The starting design was a helical minibinder of 73 residues, set against the WVELL protein from Bacillaceae.

Target sequence: MSSHHHAQKELIKELQRKNGSLSEEEARKWIELLWEDFEATRAKAGRKYRGSEMTEQIVRQWVTHYGAHLDEFIATNPKFNKYFGE

Starting design: MPISRREARRIISRLISELSENFPEEAREHEPRLRRVARRARTLRELFRGVVRVLKDHPSLLFPALYFAKRVQ

Here is the predicted structure of the unmutated complex.
């Protein structure tokens, strides 16, 4: 059982806490997209990272700094709708 | 609305600085392309359209960049 699976669940709950109208499925989808994006970028840069633990820290920083604005921003910027399973 | 090359560069440098605060590796990866956008844009609209073009497949950075753009306008 992977420790980052646990961390993703915690980050999903935190994102929902910061965005009252965000469903668990929507929050999970966003966390998964962020996770994949950060991992792909860092692999491309060739940096030596400790895998999912480094990605967890970065995704947590994202949620901390931008998470509270997600729901409102998506509502006013429809280009993000494609990330919720359209 | 037209912007000077100096102003475009200043705005993009601020964006890169804000992204680097929490995502330094990711910001560094995209910095050359973002600075190229700054050298070519003649309006604020062209500037942020170029930023979107650079970051279109990277939602982790696109969201912060558009959030920054809202505060600049």
């Amino acid at each position: 059982m992977s420790s980052h699976h646990h961390a993703q669940k915690e980050l999903i709950k935190e994102l929902q806490r910061k965005n009252g109208s965000l469903s668990e499925e929507e929050a999970r989808k966003w966390i998964e997209l962020l996770w994949e994006d950060f991992e792909a970028t860092r692999a491309k840069a060739g940096r030596k990272y400790r895998g999912s633990e480094m990605t967890e820290q970065i995704v947590r920083q994202w949620v901390t700094h931008y998470g509270a604005h997600l729901d409102e921003f998506i509502a006013t910027n429809p280009k993000f709708n494609k990330y919720f399973g359209e | 609305m037209p912007i000077s090359r100096r102003e475009a560069r200043r705005i993009i440098s601020r964006l890169i600085s804000e992204l680097s605060e929490n995502f330094p590796e990711e910001a560094r990866e995209h910095e050359p392309r973002l600075r190229r956008v700054a050298r070519r844009a003649r309006t604020l609209r062209e500037l942020f359209r170029g930023v979107v073009r650079v970051l279109k497949d990277h939602p982790s950075l696109l969201f912060p960049a558009l959030y920054f753009a809202k505060r600049v306008q």

All structures and binding outcomes here were computed rather than measured.

Binder Phe23, in the loop after helix 1, lay against target Phe38, Ile58, Trp62 and Tyr66. On binder helix 4, Phe63 and its neighbours covered a largely aromatic surface that included target Trp62, Tyr66, Phe73 and Phe80. Binder His58 and Ser60 hydrogen-bonded to target Asp37, while Glu25 and Glu26 on binder helix 2 formed salt bridges with target Arg47 and Arg42, respectively.

Every replacement was made in the binder, starting from the best design so far, called the parent sequence.

## Trial 1: Pro59 and Leu62

Incorporating Pro59 to Leu and Leu62 to Val was predicted to reduce affinity sharply. In the parent sequence, these helix 4 residues rested on target Tyr83 and Phe80, respectively. The variant could not be placed reliably on the target. Proline suits the start of a helix and valine is a weak helix former, so either change may have unsettled helix 4.

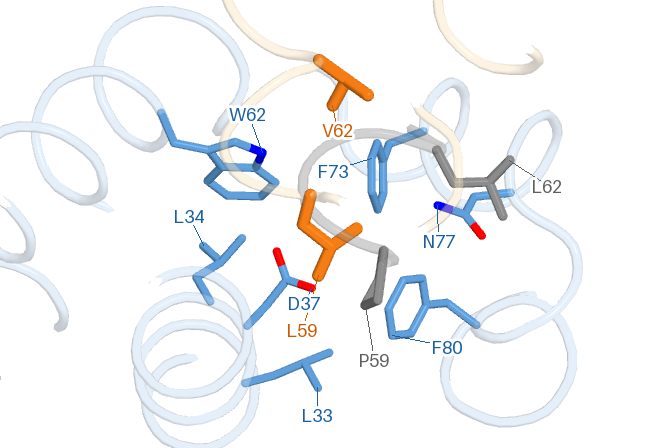
Pro59 to Leu and Leu62 to Val near target Asp37, Trp62 and Phe80, with old side chains gray, new ones orange and target residues blue. Each close-up shows one of several predicted models, with close polar atoms joined by dashes; a bond that most other predictions lack is treated as absent in the text.

## Trial 2: Glu26 and Pro59

Modelling suggested that Glu26 to Leu with Pro59 to Tyr loosened binding relative to the parent sequence. Leucine could not keep the salt bridge to target Arg42, and tyrosine put a bulky ring where proline had met target Tyr83. The variant's position was uncertain, leaving the cause open.

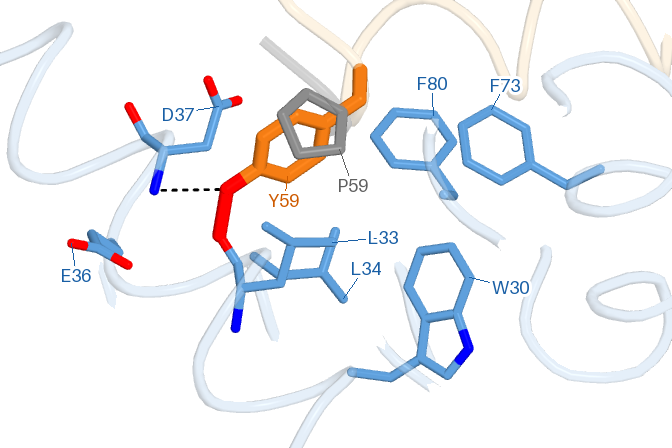
Pro59 to Tyr, with target Trp30, Leu33, Asp37 and Phe80.

## Trial 3: Pro59 and Tyr67

The predicted interface for Pro59 to Asp with Tyr67 to Gly was far worse than that of the parent sequence. No dependable complex emerged. Glycine removed the ring that had touched target Tyr66 and hydrogen-bonded to target His69, and its flexibility may also have weakened helix 4.

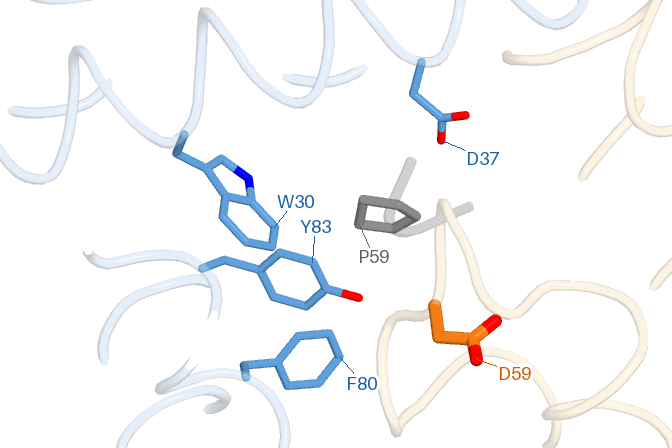
Pro59 to Asp, overlaid on the parent's pose beside target Trp30, Asp37, Phe80 and Tyr83.

## Trial 4: Glu26 and Glu29

With Glu26 to Phe and Glu29 to Tyr, the modelled association seemed to improve. Binder Phe26 gave up the salt bridge to target Arg42, but kept target Phe38 and Thr41 and reached target Tyr49 and Ile58. Binder Glu29 had only grazed the surface, whereas Tyr29 lay along target Thr41, Lys44 and Ala45. Binder Glu25 and Arg28 also gained hydrogen bonds to the target backbone.

Covering nonpolar surface with helix 2 was probably worth more than an exposed salt bridge, which competes with water. Both replacements entered the parent sequence.

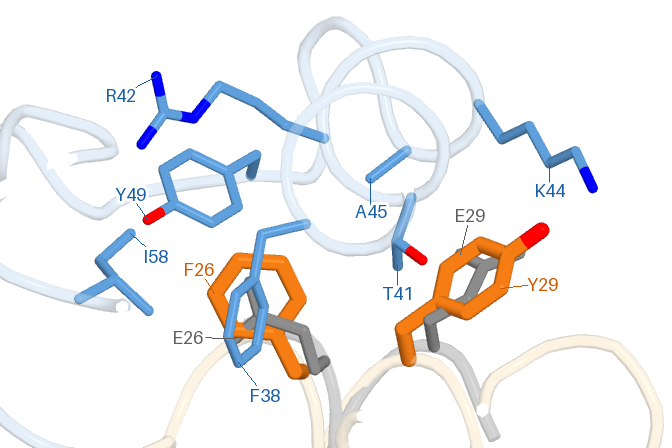
Glu26 to Phe and Glu29 to Tyr among target Phe38, Thr41, Lys44, Tyr49 and Ile58.

## Trial 5: Phe26 and Phe63

Phe26 to Glu with Phe63 to Leu seemed to hurt predicted binding. Glutamate recovered the salt bridge to target Arg42 but let go of target Tyr49 and Ile58. On helix 4, the smaller leucine no longer reached target Trp30 or Phe80. Both changes thinned the nonpolar packing, so either could have been responsible.

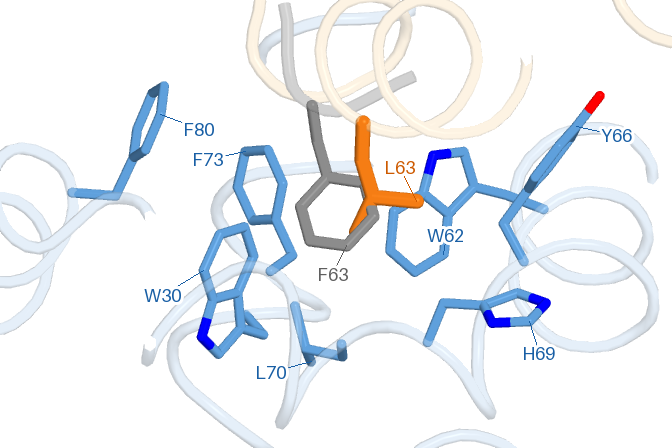
Phe63 to Leu, with target Trp30, Trp62, Tyr66, Phe73 and Phe80.

## Trial 6: Phe26, His58 and Leu66

Incorporating Phe26 to Tyr, His58 to Phe and Leu66 to Ile left predicted affinity about the same. Binder Tyr26 kept the partners of phenylalanine, and Ile66 still met target Phe73 and Phe80. In the binder loop, Phe58 exchanged hydrogen bonds to target Asp37 and Thr41 for packing against that aspartate. The changes were either individually mild or offset one another, and the parent sequence was retained.

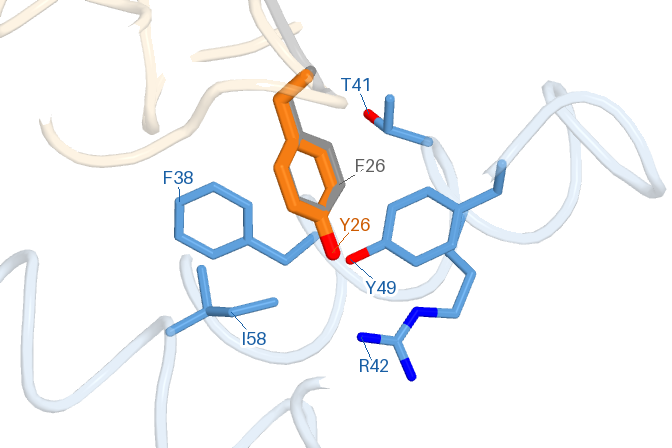
Phe26 to Tyr beside target Phe38, Thr41, Tyr49 and Ile58.

## Trial 7: Phe23 and Tyr67

Modelling suggested that Phe23 to Tyr with Tyr67 to Thr greatly loosened binding. No trustworthy arrangement was found. Binder Phe23 had sat among target Phe38, Ile58, Trp62 and Tyr66, where an added hydroxyl might lack room or a hydrogen-bond partner. Threonine also brought a short, beta-branched side chain into helix 4, opposite target Tyr66 and His69.

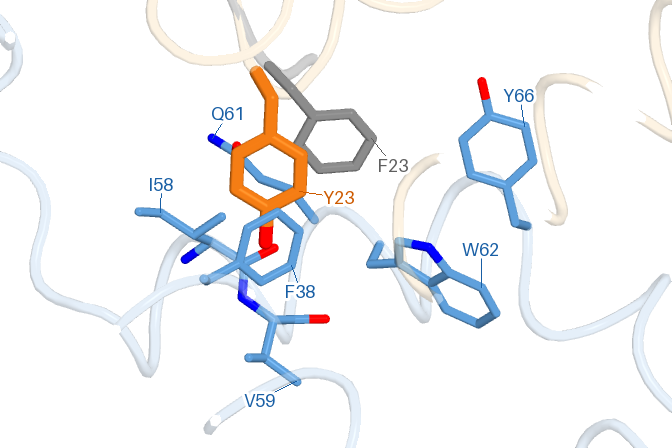
Phe23 to Tyr, superimposed on the parent's pose among target Phe38, Ile58, Trp62 and Tyr66.

## Trial 8: Arg28, Leu62 and Leu66

For Arg28 to Tyr, Leu62 to Ile and Leu66 to Ile, the computed interface was much poorer than the parent's. Binder Arg28 had hydrogen-bonded to the backbone of target Lys48, and both leucines had touched target Phe80. The new contacts could not be established. Since Ile66 had been tolerated in trial 6, the other replacements or the combination were the likelier cause.

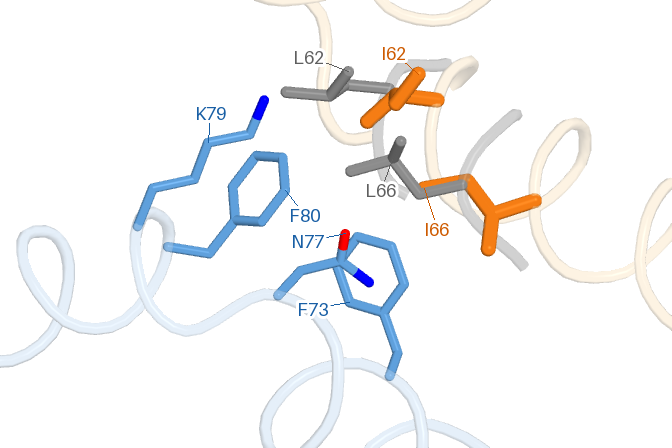
Leu62 to Ile and Leu66 to Ile near target Phe73, Asn77 and Phe80.

## Trial 9: Tyr29, His58 and Tyr67

With Tyr29 to Thr, His58 to Arg and Tyr67 to Leu, the predicted association seemed to deteriorate severely. The binder had no well-defined placement. Threonine probably covered less of target Thr41, Lys44 and Ala45. Arginine, although opposite in charge to target Asp37, may have been too long to reproduce the histidine's hydrogen bonds. None of the replacements could be blamed individually.

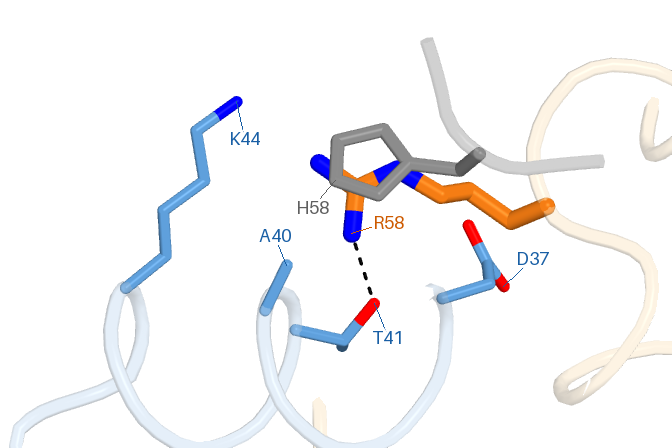
His58 to Arg, with target Asp37, Thr41 and Lys44.

## Trial 10: Glu18, His58 and Pro64

Glu18 to Phe, His58 to Tyr and Pro64 to Phe together seemed to hurt modelled binding badly. Binder Pro64 had nestled against target Tyr66, which Glu18 on helix 1 only brushed. Large rings at both positions may have crowded that tyrosine, though the complex was too uncertain to show it.

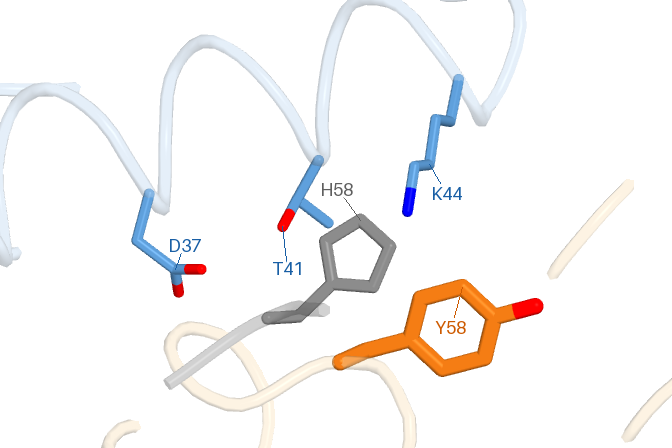
His58 to Tyr beside target Asp37, Thr41 and Lys44.

## Trial 11: His30, Phe63 and Tyr67

Incorporating His30 to Phe, Phe63 to Tyr and Tyr67 to Leu was predicted to boost affinity greatly. Binder Phe30 settled against target Thr41, which histidine had scarcely reached. Binder Tyr63 kept target Trp62, Tyr66, Leu70 and Phe73, and exchanged target Trp30, His69 and Phe80 for Phe84. Binder Leu67 met target Phe73 in place of Tyr66 and His69. Elsewhere, binder Val52 and Lys56 gained packing against target Tyr83, while binder Leu62 left target Phe80.

The pattern suggested a better seating on the aromatic surface, despite the lost hydrogen bond to target His69. Leu67 had also appeared in trial 9, so the credit belonged to the set. All three replacements joined the parent sequence.

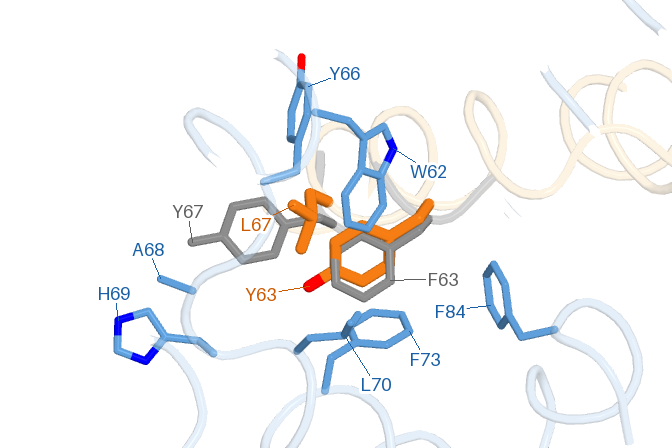
Phe63 to Tyr and Tyr67 to Leu among target Trp62, Tyr66, His69, Phe73 and Phe84.

## Trial 12: Glu18, Val52 and Ser60

Modelling suggested that Glu18 to Trp, Val52 to Thr and Ser60 to Leu made binding far looser than in the parent sequence. No reliable binding geometry resulted. Binder Ser60 had fitted against target Asp37 and Phe38, and leucine would both add bulk and remove the side-chain hydrogen bond to the aspartate. Threonine also put a polar group where valine had met target Tyr83.

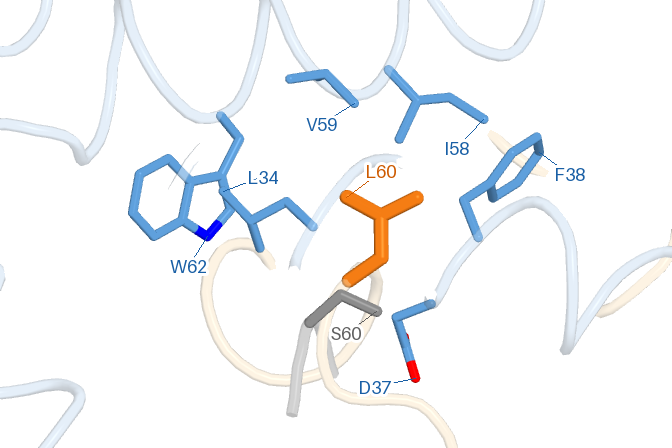
Ser60 to Leu, with target Leu34, Asp37, Phe38 and Trp62.

## Trial 13: Asn22 and His58

The predicted interface for Asn22 to Leu with His58 to Asn was far worse than the parent's. On binder helix 1, Leu22 touched target His65 and Tyr66 but lost the hydrogen bond to that histidine. Binder His58 had hydrogen-bonded to target Asp37, Thr41 and Lys44, of which asparagine kept only Thr41. Packing was also lost at target Phe73, Tyr83 and Phe84. Because Phe58 had been tolerated in trial 6, the missing bonds at position 58 were probably not the whole explanation.

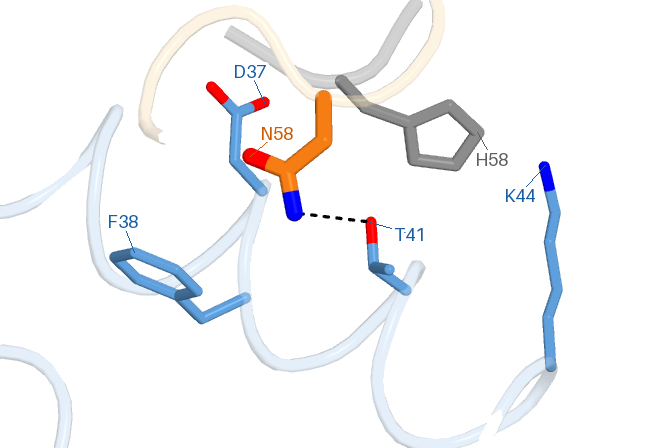
His58 to Asn near target Asp37, Phe38, Thr41 and Lys44.

## Trial 14: Glu25 and Tyr29

With Glu25 to Trp and Tyr29 to Ile, the modelled association seemed to weaken. Binder Ile29 kept target Lys44 and Ala45 and added Thr41. Binder Trp25 left target Tyr49 for Phe38, Thr41 and Ala45, while binder Phe26 lost its hold on target Phe38 and Thr41. The tryptophan apparently competed with its neighbour for surface that was already covered.

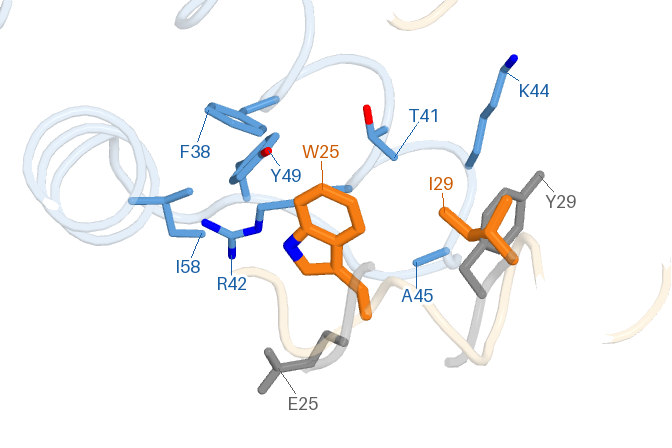
Glu25 to Trp and Tyr29 to Ile beside target Phe38, Thr41, Lys44, Ala45 and Tyr49.

## Trial 15: Glu18, Pro64 and Leu67

Glu18 to Leu, Pro64 to Met and Leu67 to Ile seemed very harmful to predicted binding. Binder Pro64 and Leu67 had rested on target Tyr66 and Phe73, respectively, but the variant's contacts were unresolved. Both helix 4 positions stayed nonpolar, so shape may have mattered there, although a contribution from position 18 could not be excluded.

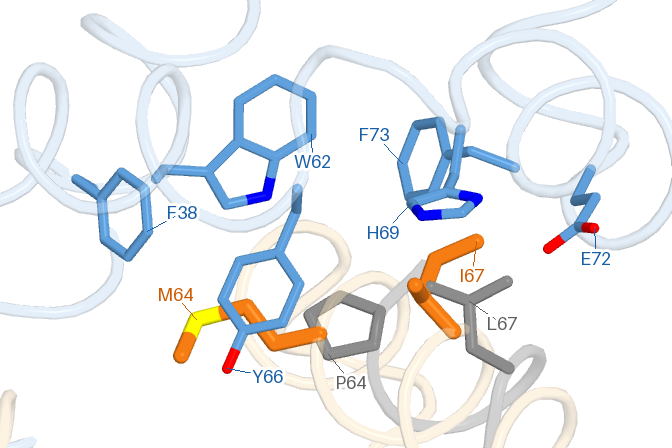
Pro64 to Met and Leu67 to Ile, with target Trp62, Tyr66, His69 and Phe73.

## Trial 16: Phe23 and Lys56

Incorporating Phe23 to Tyr and Lys56 to Leu was predicted to cut affinity steeply. Binder Lys56 had leaned on target Tyr83, and the variant could not be positioned with any certainty. Tyr23 had now accompanied a large decline with different partner replacements, which strengthened the inference that the pocket around target Phe38 and Trp62 disfavoured the hydroxyl.

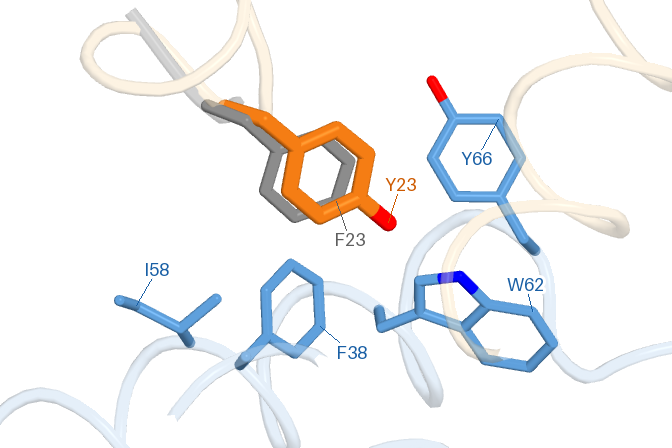
Phe23 to Tyr, laid onto the parent's pose with target Phe38, Ile58, Trp62 and Tyr66.

## Trial 17: Tyr29, Ser60 and Lys70

Modelling suggested that Tyr29 to Asp, Ser60 to Asn and Lys70 to His loosened binding drastically. Aspartate removed the ring lying on target Lys44 and Ala45, asparagine enlarged the residue beside target Asp37, and histidine replaced a flexible chain resting on target Phe73. Without a credible model of the complex, these effects could not be separated.

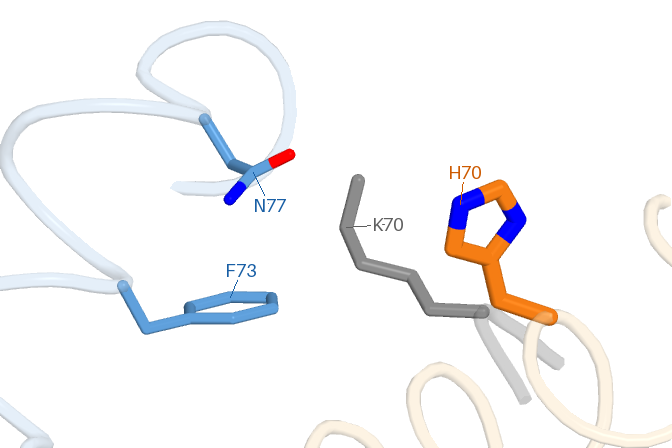
Lys70 to His, overlaid on the parent's pose near target Phe73 and Asn77.

## The resulting design

The best design came from trial 11 and was predicted to bind far better than the start. It carried Glu26 to Phe, Glu29 to Tyr, His30 to Phe, Phe63 to Tyr and Tyr67 to Leu, and its interface was modelled with confidence.

Final sequence: MPISRREARRIISRLISELSENFPEFARYFEPRLRRVARRARTLRELFRGVVRVLKDHPSLLYPALLFAKRVQ

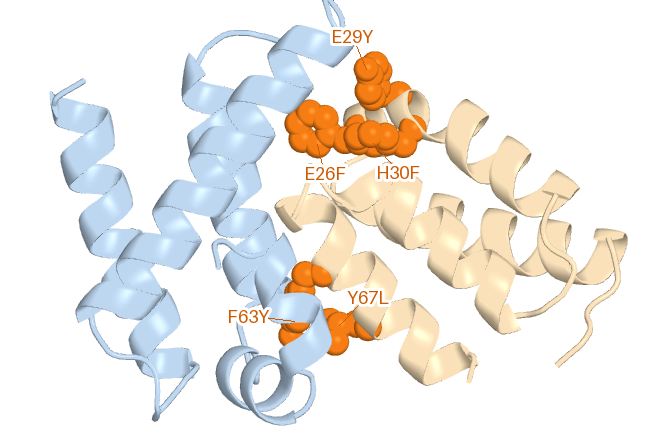
The whole final complex, with the target pale blue, the binder pale orange and side chains that differ from the start as orange spheres.

## What the target wants from a binder

The predictions favoured an aromatic face on binder helix 2: Phe or Tyr at 26 against target Phe38, Tyr49 and Ile58, Tyr at 29 over target Lys44 and Ala45, and Phe at 30 on target Thr41. They also favoured Phe at binder position 23 beside target Trp62, and Tyr63 with Leu67 on helix 4, supported by aliphatic residues at 62 and 66 around target Phe73, Phe80 and Phe84. The best models retained hydrogen bonds from binder Asn22 to target His65, and from binder His58 and the small Ser60 to target Asp37.

Because replacements always came in groups, the warnings are inferences. The predictions disfavoured variants that added a hydroxyl at binder position 23, enlarged Ser60, replaced Pro59 or Pro64, shrank Tyr29, or crowded Phe26 with a large ring at position 25.